# Side-chain swaps in a nanobody against a hemerythrin-like protein

The target is a hemerythrin-like domain-containing protein from Bacteroidota. Its site combines helix and loop residues from two stretches that lie far apart in sequence.

Target sequence: MKKLNQPPHSTFKNVNEDRRKFMKNGLFLSSFAGIAGLSLLSGCEDEAGEDVAPPEDLMREHGVLNRILLIYDTCRIHLYNGDSFNVSVLNNSANIIRNFIEDYHEKLEENYLFPRFENANVLTDLVGILRKQHLAGRNVTARIIQLANINSLTEEENARQMIELLQSFNNMYRPHEAREDTVLFPALRKIVSRNEFYALGEDFEKKERELFGQDGFEGIVEKVAALEKQLGIYDLSQFTPQILTD

The binder is a 124-residue nanobody (VHH), numbered sequentially along the chain rather than by an antibody scheme.

Starting sequence: QVQLQESGGGLVQPGSSLRLSCAASGFTFDRYKMHWVRQAPGKGPEWVSSINRNGDRKNYATSVKGRFSISRDNPSKTLYLQMNSLRPEDSAVYYCAATPAWIEDDDIDYFKYRGQGTQVTVSS

Predicted complex (target, then binder):
């Protein structure tokens, strides 16, 4: 029989026109002209760095991770229930995890933070686990990115694999970051001098500017907010429990 | 193995009614949006009607609105098209088709599953 590749006209018309405009305006992620993040701006860094402690900087980046974990849960539930969602939201979220969390935030931990604990022989069992979890998370993200496209996700086997990948990622990272926030990061002051502590903070800010420009963190937060709006989960009030009336 | 099997077509007079059925197997029926598409001789395919996975949203082409009614029974994995007040221009092969409900319609550019079709001929 013939191949009927074309979608029905009337079913697909006039549907989410405002969403389509939003998706077109979401080209923020394609800043291939992001040049130029040159070192020429390095002359101004010392005033900006003095106000941010390394744990504070790392913890606000965990805020970005936490918001994407909610996006992942939302997409996982849609896949499980068979409810529609825009697959590009999942792809874009996974690329933020790869580029901002795994290739930047975790590299700061691996290159600057973890070695200091290891050299001081402090919390080394925890650091060993965290290092293994970073590797596992990168493998999971690679599979998520590989499957986060329409051609892959129309296959039910791939949709089931995605459900498991999203659940595994979230199940690992929620306790991972909570332990970093409550145990590892607070212990940093105990193993480095005061001067070294603040020098790390300046190094982190400088690295962020080199990779993401002057408004790096704020730009990532704006991208996450746009993805939340596409999924309809940006309005925080919807998460208020209903059983607390009266 | 996925199958969509249409039935209920035939030769009828103008003004008559027919009820088409589409029996589905080999996939999770209630995770799919279902569609009817028809193709008359010498013409391209024409979308007729669609129904979401729960059956509570239904859409019709303007040429059949008010005369045709789409429905589905998820327990029996069956899609239906009730065609009333049939006209000669309704003569076509009618196909049922499926698209994943978890992918937005804007992102789907083809029907994932489709049937073999059933012939409907309306002639005086």

The site spans roughly H78 to V87 and I150 to A159 of the target. The starting binder reaches it with all three CDR loops and also touches the target's N-terminal segment. Each variant is built on and compared with the best design so far, the incumbent. All structures and outcomes here are computed, and none has been confirmed by experiment.

## I108P

Predicted affinity after I108P stands far above that of the starting design, and this variant becomes the incumbent. In CDR3, isoleucine has no consistent partner, whereas proline rests against target L4. The binder shifts: its W102 gains target F85, and its I103 and Y110 gain target I150. It gives up W102's contact with target G82, along with a backbone hydrogen bond and packing at target S84. Proline restricts the backbone, so it may help by shaping the loop to meet these hydrophobic residues.

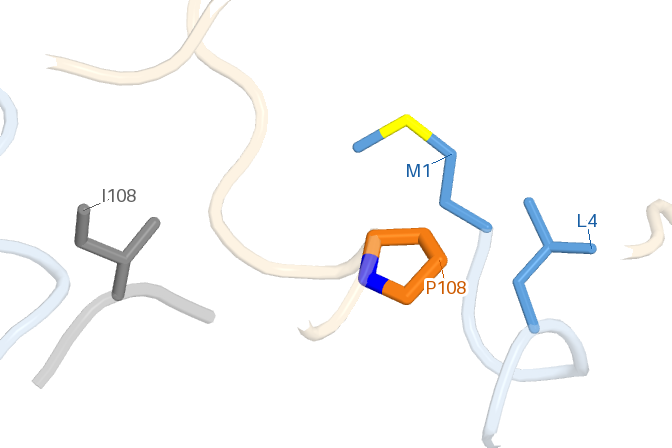
I108P near target M1 and L4, with the old binder laid onto the new pose, the old side chain gray, the new one orange and target residues blue. These views use one predicted model apiece and draw its polar contacts as dashes; the text counts only contacts that most of the models share.

## A101L

A101L: a far worse binder in the prediction, so alanine stays. This CDR3 alanine lies against target G82, and with leucine the binder cannot be placed reliably. A methyl group can sit very close to a glycine backbone, where a larger side chain probably has no room.

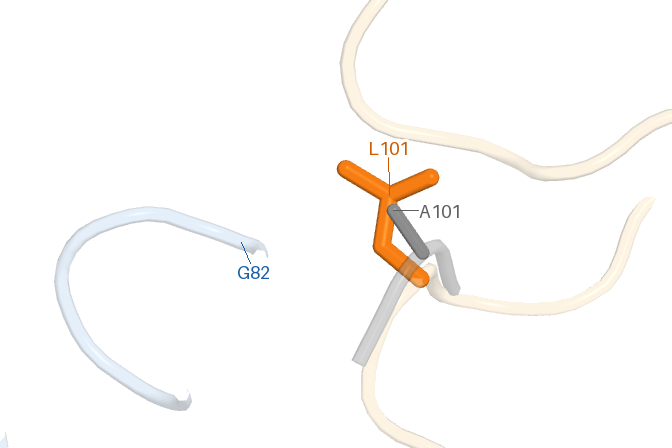
A101L laid onto the earlier design's pose, beside target G82.

## R53G

Bottom line on R53G: predicted binding is about the same, and the incumbent stands. The CDR2 arginine hydrogen-bonds to the backbone of target N81 and G82, while glycine makes no lasting contact. The pose moves, and binder A101 and K112 gain hydrogen bonds to the backbone of target S84 and T154, respectively. These may offset the loss.

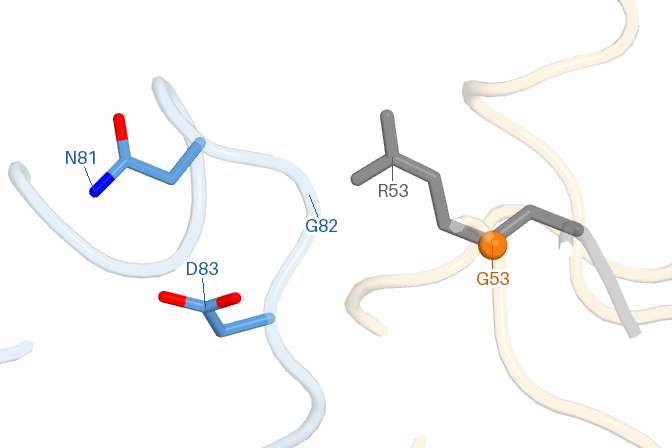
R53G with target N81, G82 and D83.

## Y110L

For the Y110L variant, the modelled interface binds worse, and the swap is dropped. The CDR3 tyrosine covers target I150 and N151. Leucine keeps only I150, in a shifted pose, which suggests that the ring's reach matters as well as its hydrophobicity.

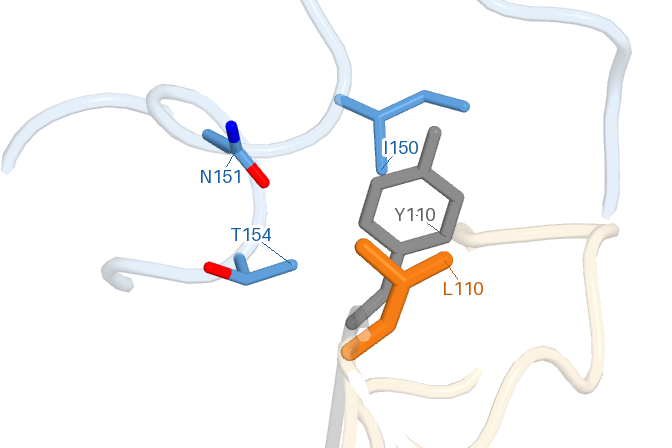
Y110L with target I150, N151 and T154.

## W102Y

Following W102Y, this binder is expected to hold the target more tightly, and it becomes the incumbent. Both aromatic residues at this CDR3 position contact target L79, F85 and A159, pair backbone to backbone with F85, and hydrogen-bond to the backbone of L153. Tyrosine trades packing against target E156 for G82 and L153.

Elsewhere, binder E104 gains a backbone hydrogen bond with target F85, and binder K112 a salt bridge with target E156. The smaller ring may fit more neatly between the two stretches while still offering a hydrogen-bond donor.

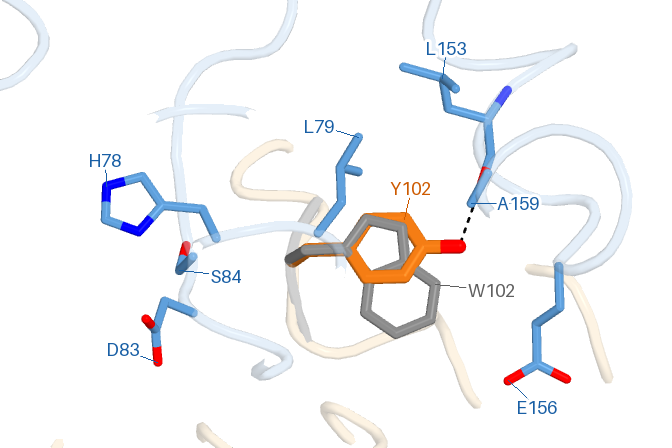
W102Y, with the old binder laid onto the new pose, among target residues including L79, L153, E156 and A159.

## K112R

Benchmarked against the incumbent, the K112R variant ranks lower for predicted binding, so lysine stays. Both residues touch target T154 from CDR3, but arginine forms its salt bridge with target E155 instead of E156, and the binder repositions. Keeping the charge is apparently not enough when the partner and geometry change.

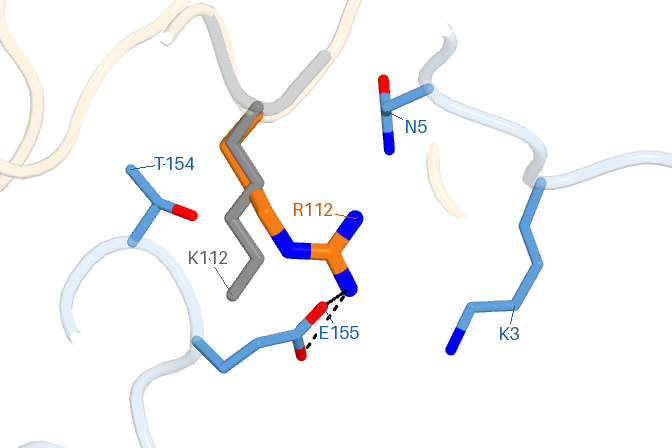
K112R, with the old binder laid onto the new pose, near target K3, N5, T154 and E155.

## E104L

Computed affinity after E104L falls far below the incumbent's, and the swap is discarded. The CDR3 glutamate lies along target F85 and N86 and hydrogen-bonds to the backbone of each. The leucine variant yields no trustworthy pose. Leucine could still pair through its main chain, but its side chain cannot accept a hydrogen bond, which may be what this target loop needs.

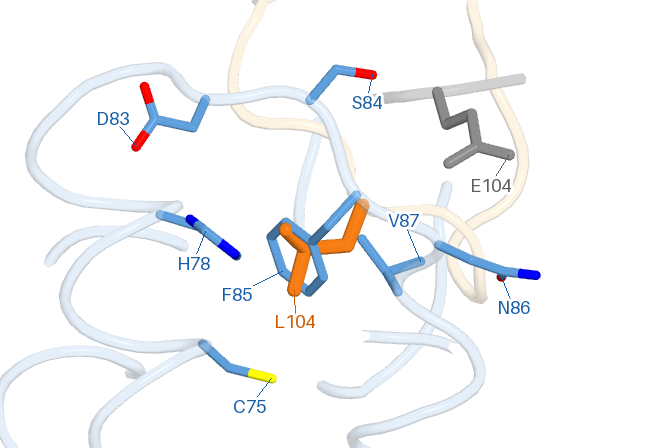
E104L laid onto the earlier design's pose, near target residues including S84, F85, N86 and V87.

## I103L

I103L: a worse predicted binder, and it is not carried forward. The CDR3 isoleucine sits against target I150 and L153. Leucine keeps L153 but exchanges I150 for the more polar T154, and neighbouring binder Y102 loses its packing with target F85. The two side chains are isomers, so shape is the likely cause.

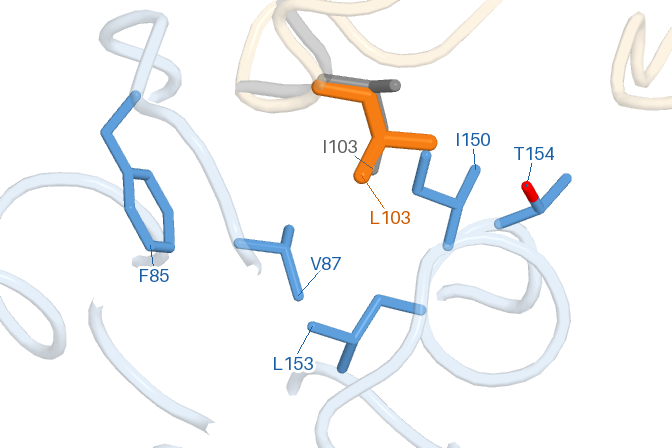
I103L with target F85, V87, I150, L153 and T154.

## Y102F

Bottom line on Y102F: far poorer predicted binding, so tyrosine stays. Where the CDR3 tyrosine bridges both stretches of the site, phenylalanine leaves the binder's placement uncertain. Only the hydroxyl is removed, pointing to the hydrogen bond with the backbone of target L153. Tryptophan, with its ring NH, also makes that bond.

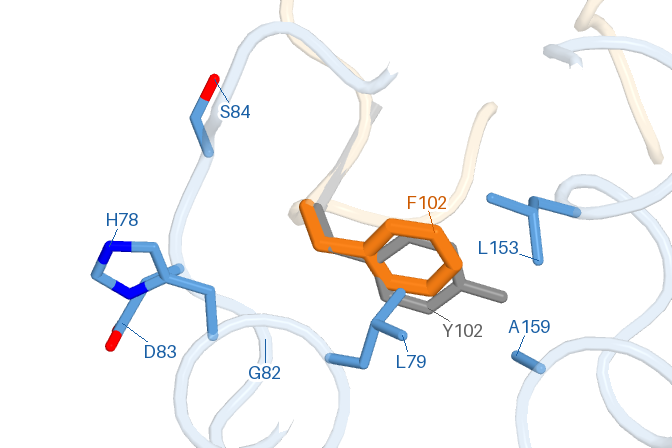
Y102F laid onto the earlier design's pose, among target residues including L79, G82, L153 and A159.

## D105W

For the D105W variant, the interface is predicted to bind far worse, and the incumbent holds. The CDR3 aspartate touches only target I150, yet with tryptophan no dependable complex emerges. That contact does not explain so large a loss. The added bulk or missing charge may disturb the loop.

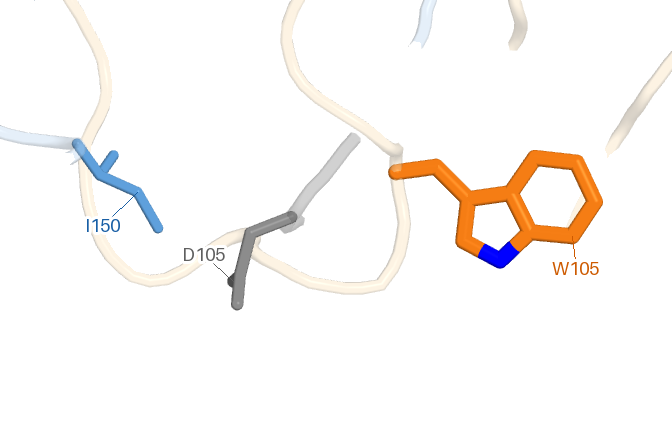
D105W laid onto the earlier design's pose, beside target I150.

## A101T

Following A101T, this binder is expected to bind far less tightly, and alanine again stays. Its contact with target G82 gives way to a complex that cannot be modelled with confidence. Threonine is smaller and more polar than leucine but fares similarly, consistent with a tight size limit at this CDR3 position.

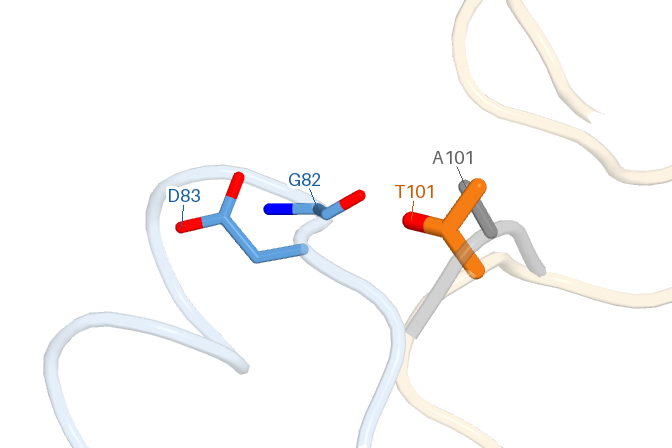
A101T laid onto the earlier design's pose, beside target G82 and D83.

## Y32W

Set against the incumbent, the Y32W variant ranks about equally for predicted binding and is not adopted. The CDR1 tyrosine both leans on target E156 and hydrogen-bonds to it, while tryptophan keeps only the packing. As the pose adjusts, binder I103 gains target T154, and binder K112 loses both that residue and its salt bridge with target E156. The contacts do not clearly explain why these losses cost so little.

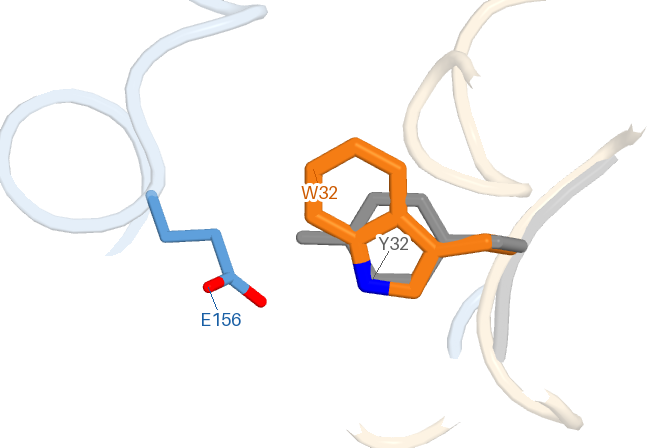
Y32W beside target E156.

## Y102S

Predicted affinity after Y102S stands far below the incumbent's, and the swap is rejected. The CDR3 tyrosine nestles among target L79, G82, F85, L153 and A159, whereas serine gives no convincing bound arrangement. Serine has a hydroxyl, but probably can neither fill this space nor reach the backbone of target L153.

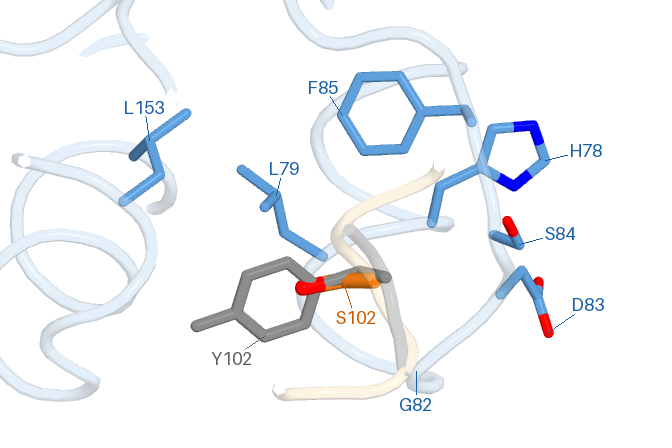
Y102S laid onto the earlier design's pose, among target residues including L79, G82, F85 and L153.

## I103V

I103V: a far worse binder by computation, so isoleucine stays. Isoleucine spans target I150 and L153 from CDR3, and with valine the docking becomes unreliable. Valine keeps the beta branch but is a carbon shorter. Taken with leucine, this suggests that both length and branching count.

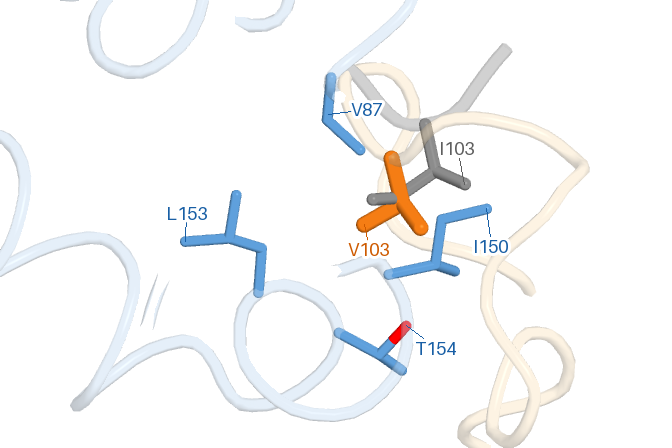
I103V laid onto the earlier design's pose, near target V87, I150, L153 and T154.

## R53Y

Bottom line on R53Y: poorer predicted binding, and arginine is kept. Tyrosine loses the CDR2 hydrogen bonds to target N81 and G82 and only grazes G82 and D83. Binder E104 also loses its backbone pairing with target F85 and its packing against N86. Since glycine is tolerated here, the cost probably comes from the ring unsettling the interface more than from the absence of arginine.

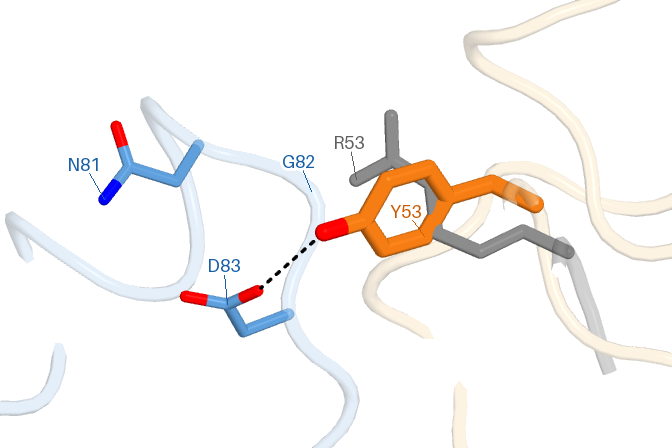
R53Y with target N81, G82 and D83.

## The resulting design

The best design carries I108P and W102Y. Its predicted binding is far better than the starting design's, and its interface is modelled with moderate confidence.

Final sequence: QVQLQESGGGLVQPGSSLRLSCAASGFTFDRYKMHWVRQAPGKGPEWVSSINRNGDRKNYATSVKGRFSISRDNPSKTLYLQMNSLRPEDSAVYYCAATPAYIEDDDPDYFKYRGQGTQVTVSS

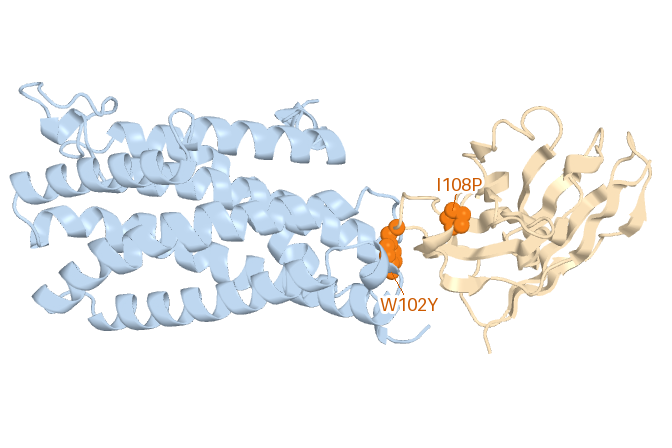
The whole final complex, with the target pale blue, the binder pale orange and the changed side chains, Y102 and P108, as orange spheres.

## What this target wants from a binder

The predictions favor an interface carried by CDR3. At binder position 102 they prefer an aromatic ring with a hydrogen-bond donor, tyrosine ahead of tryptophan. Around it they favor a small alanine at 101 against target G82, isoleucine at 103 across target I150 and L153, and glutamate at 104 along target F85 and N86. Proline is favored at binder position 108, perhaps for loop shape, since it has no steady target contact in the final complex.

Further out on the binder, aspartate is preferred to tryptophan at 105, tyrosine to leucine at 110, and lysine to arginine at 112. CDR1 and CDR2 look more forgiving, accepting tryptophan at 32 and glycine at 53, though not tyrosine at 53. Above all, the predictions argue against adding bulk at 101 or 105, removing the ring or donor at 102, shortening 103, or making 104 hydrophobic.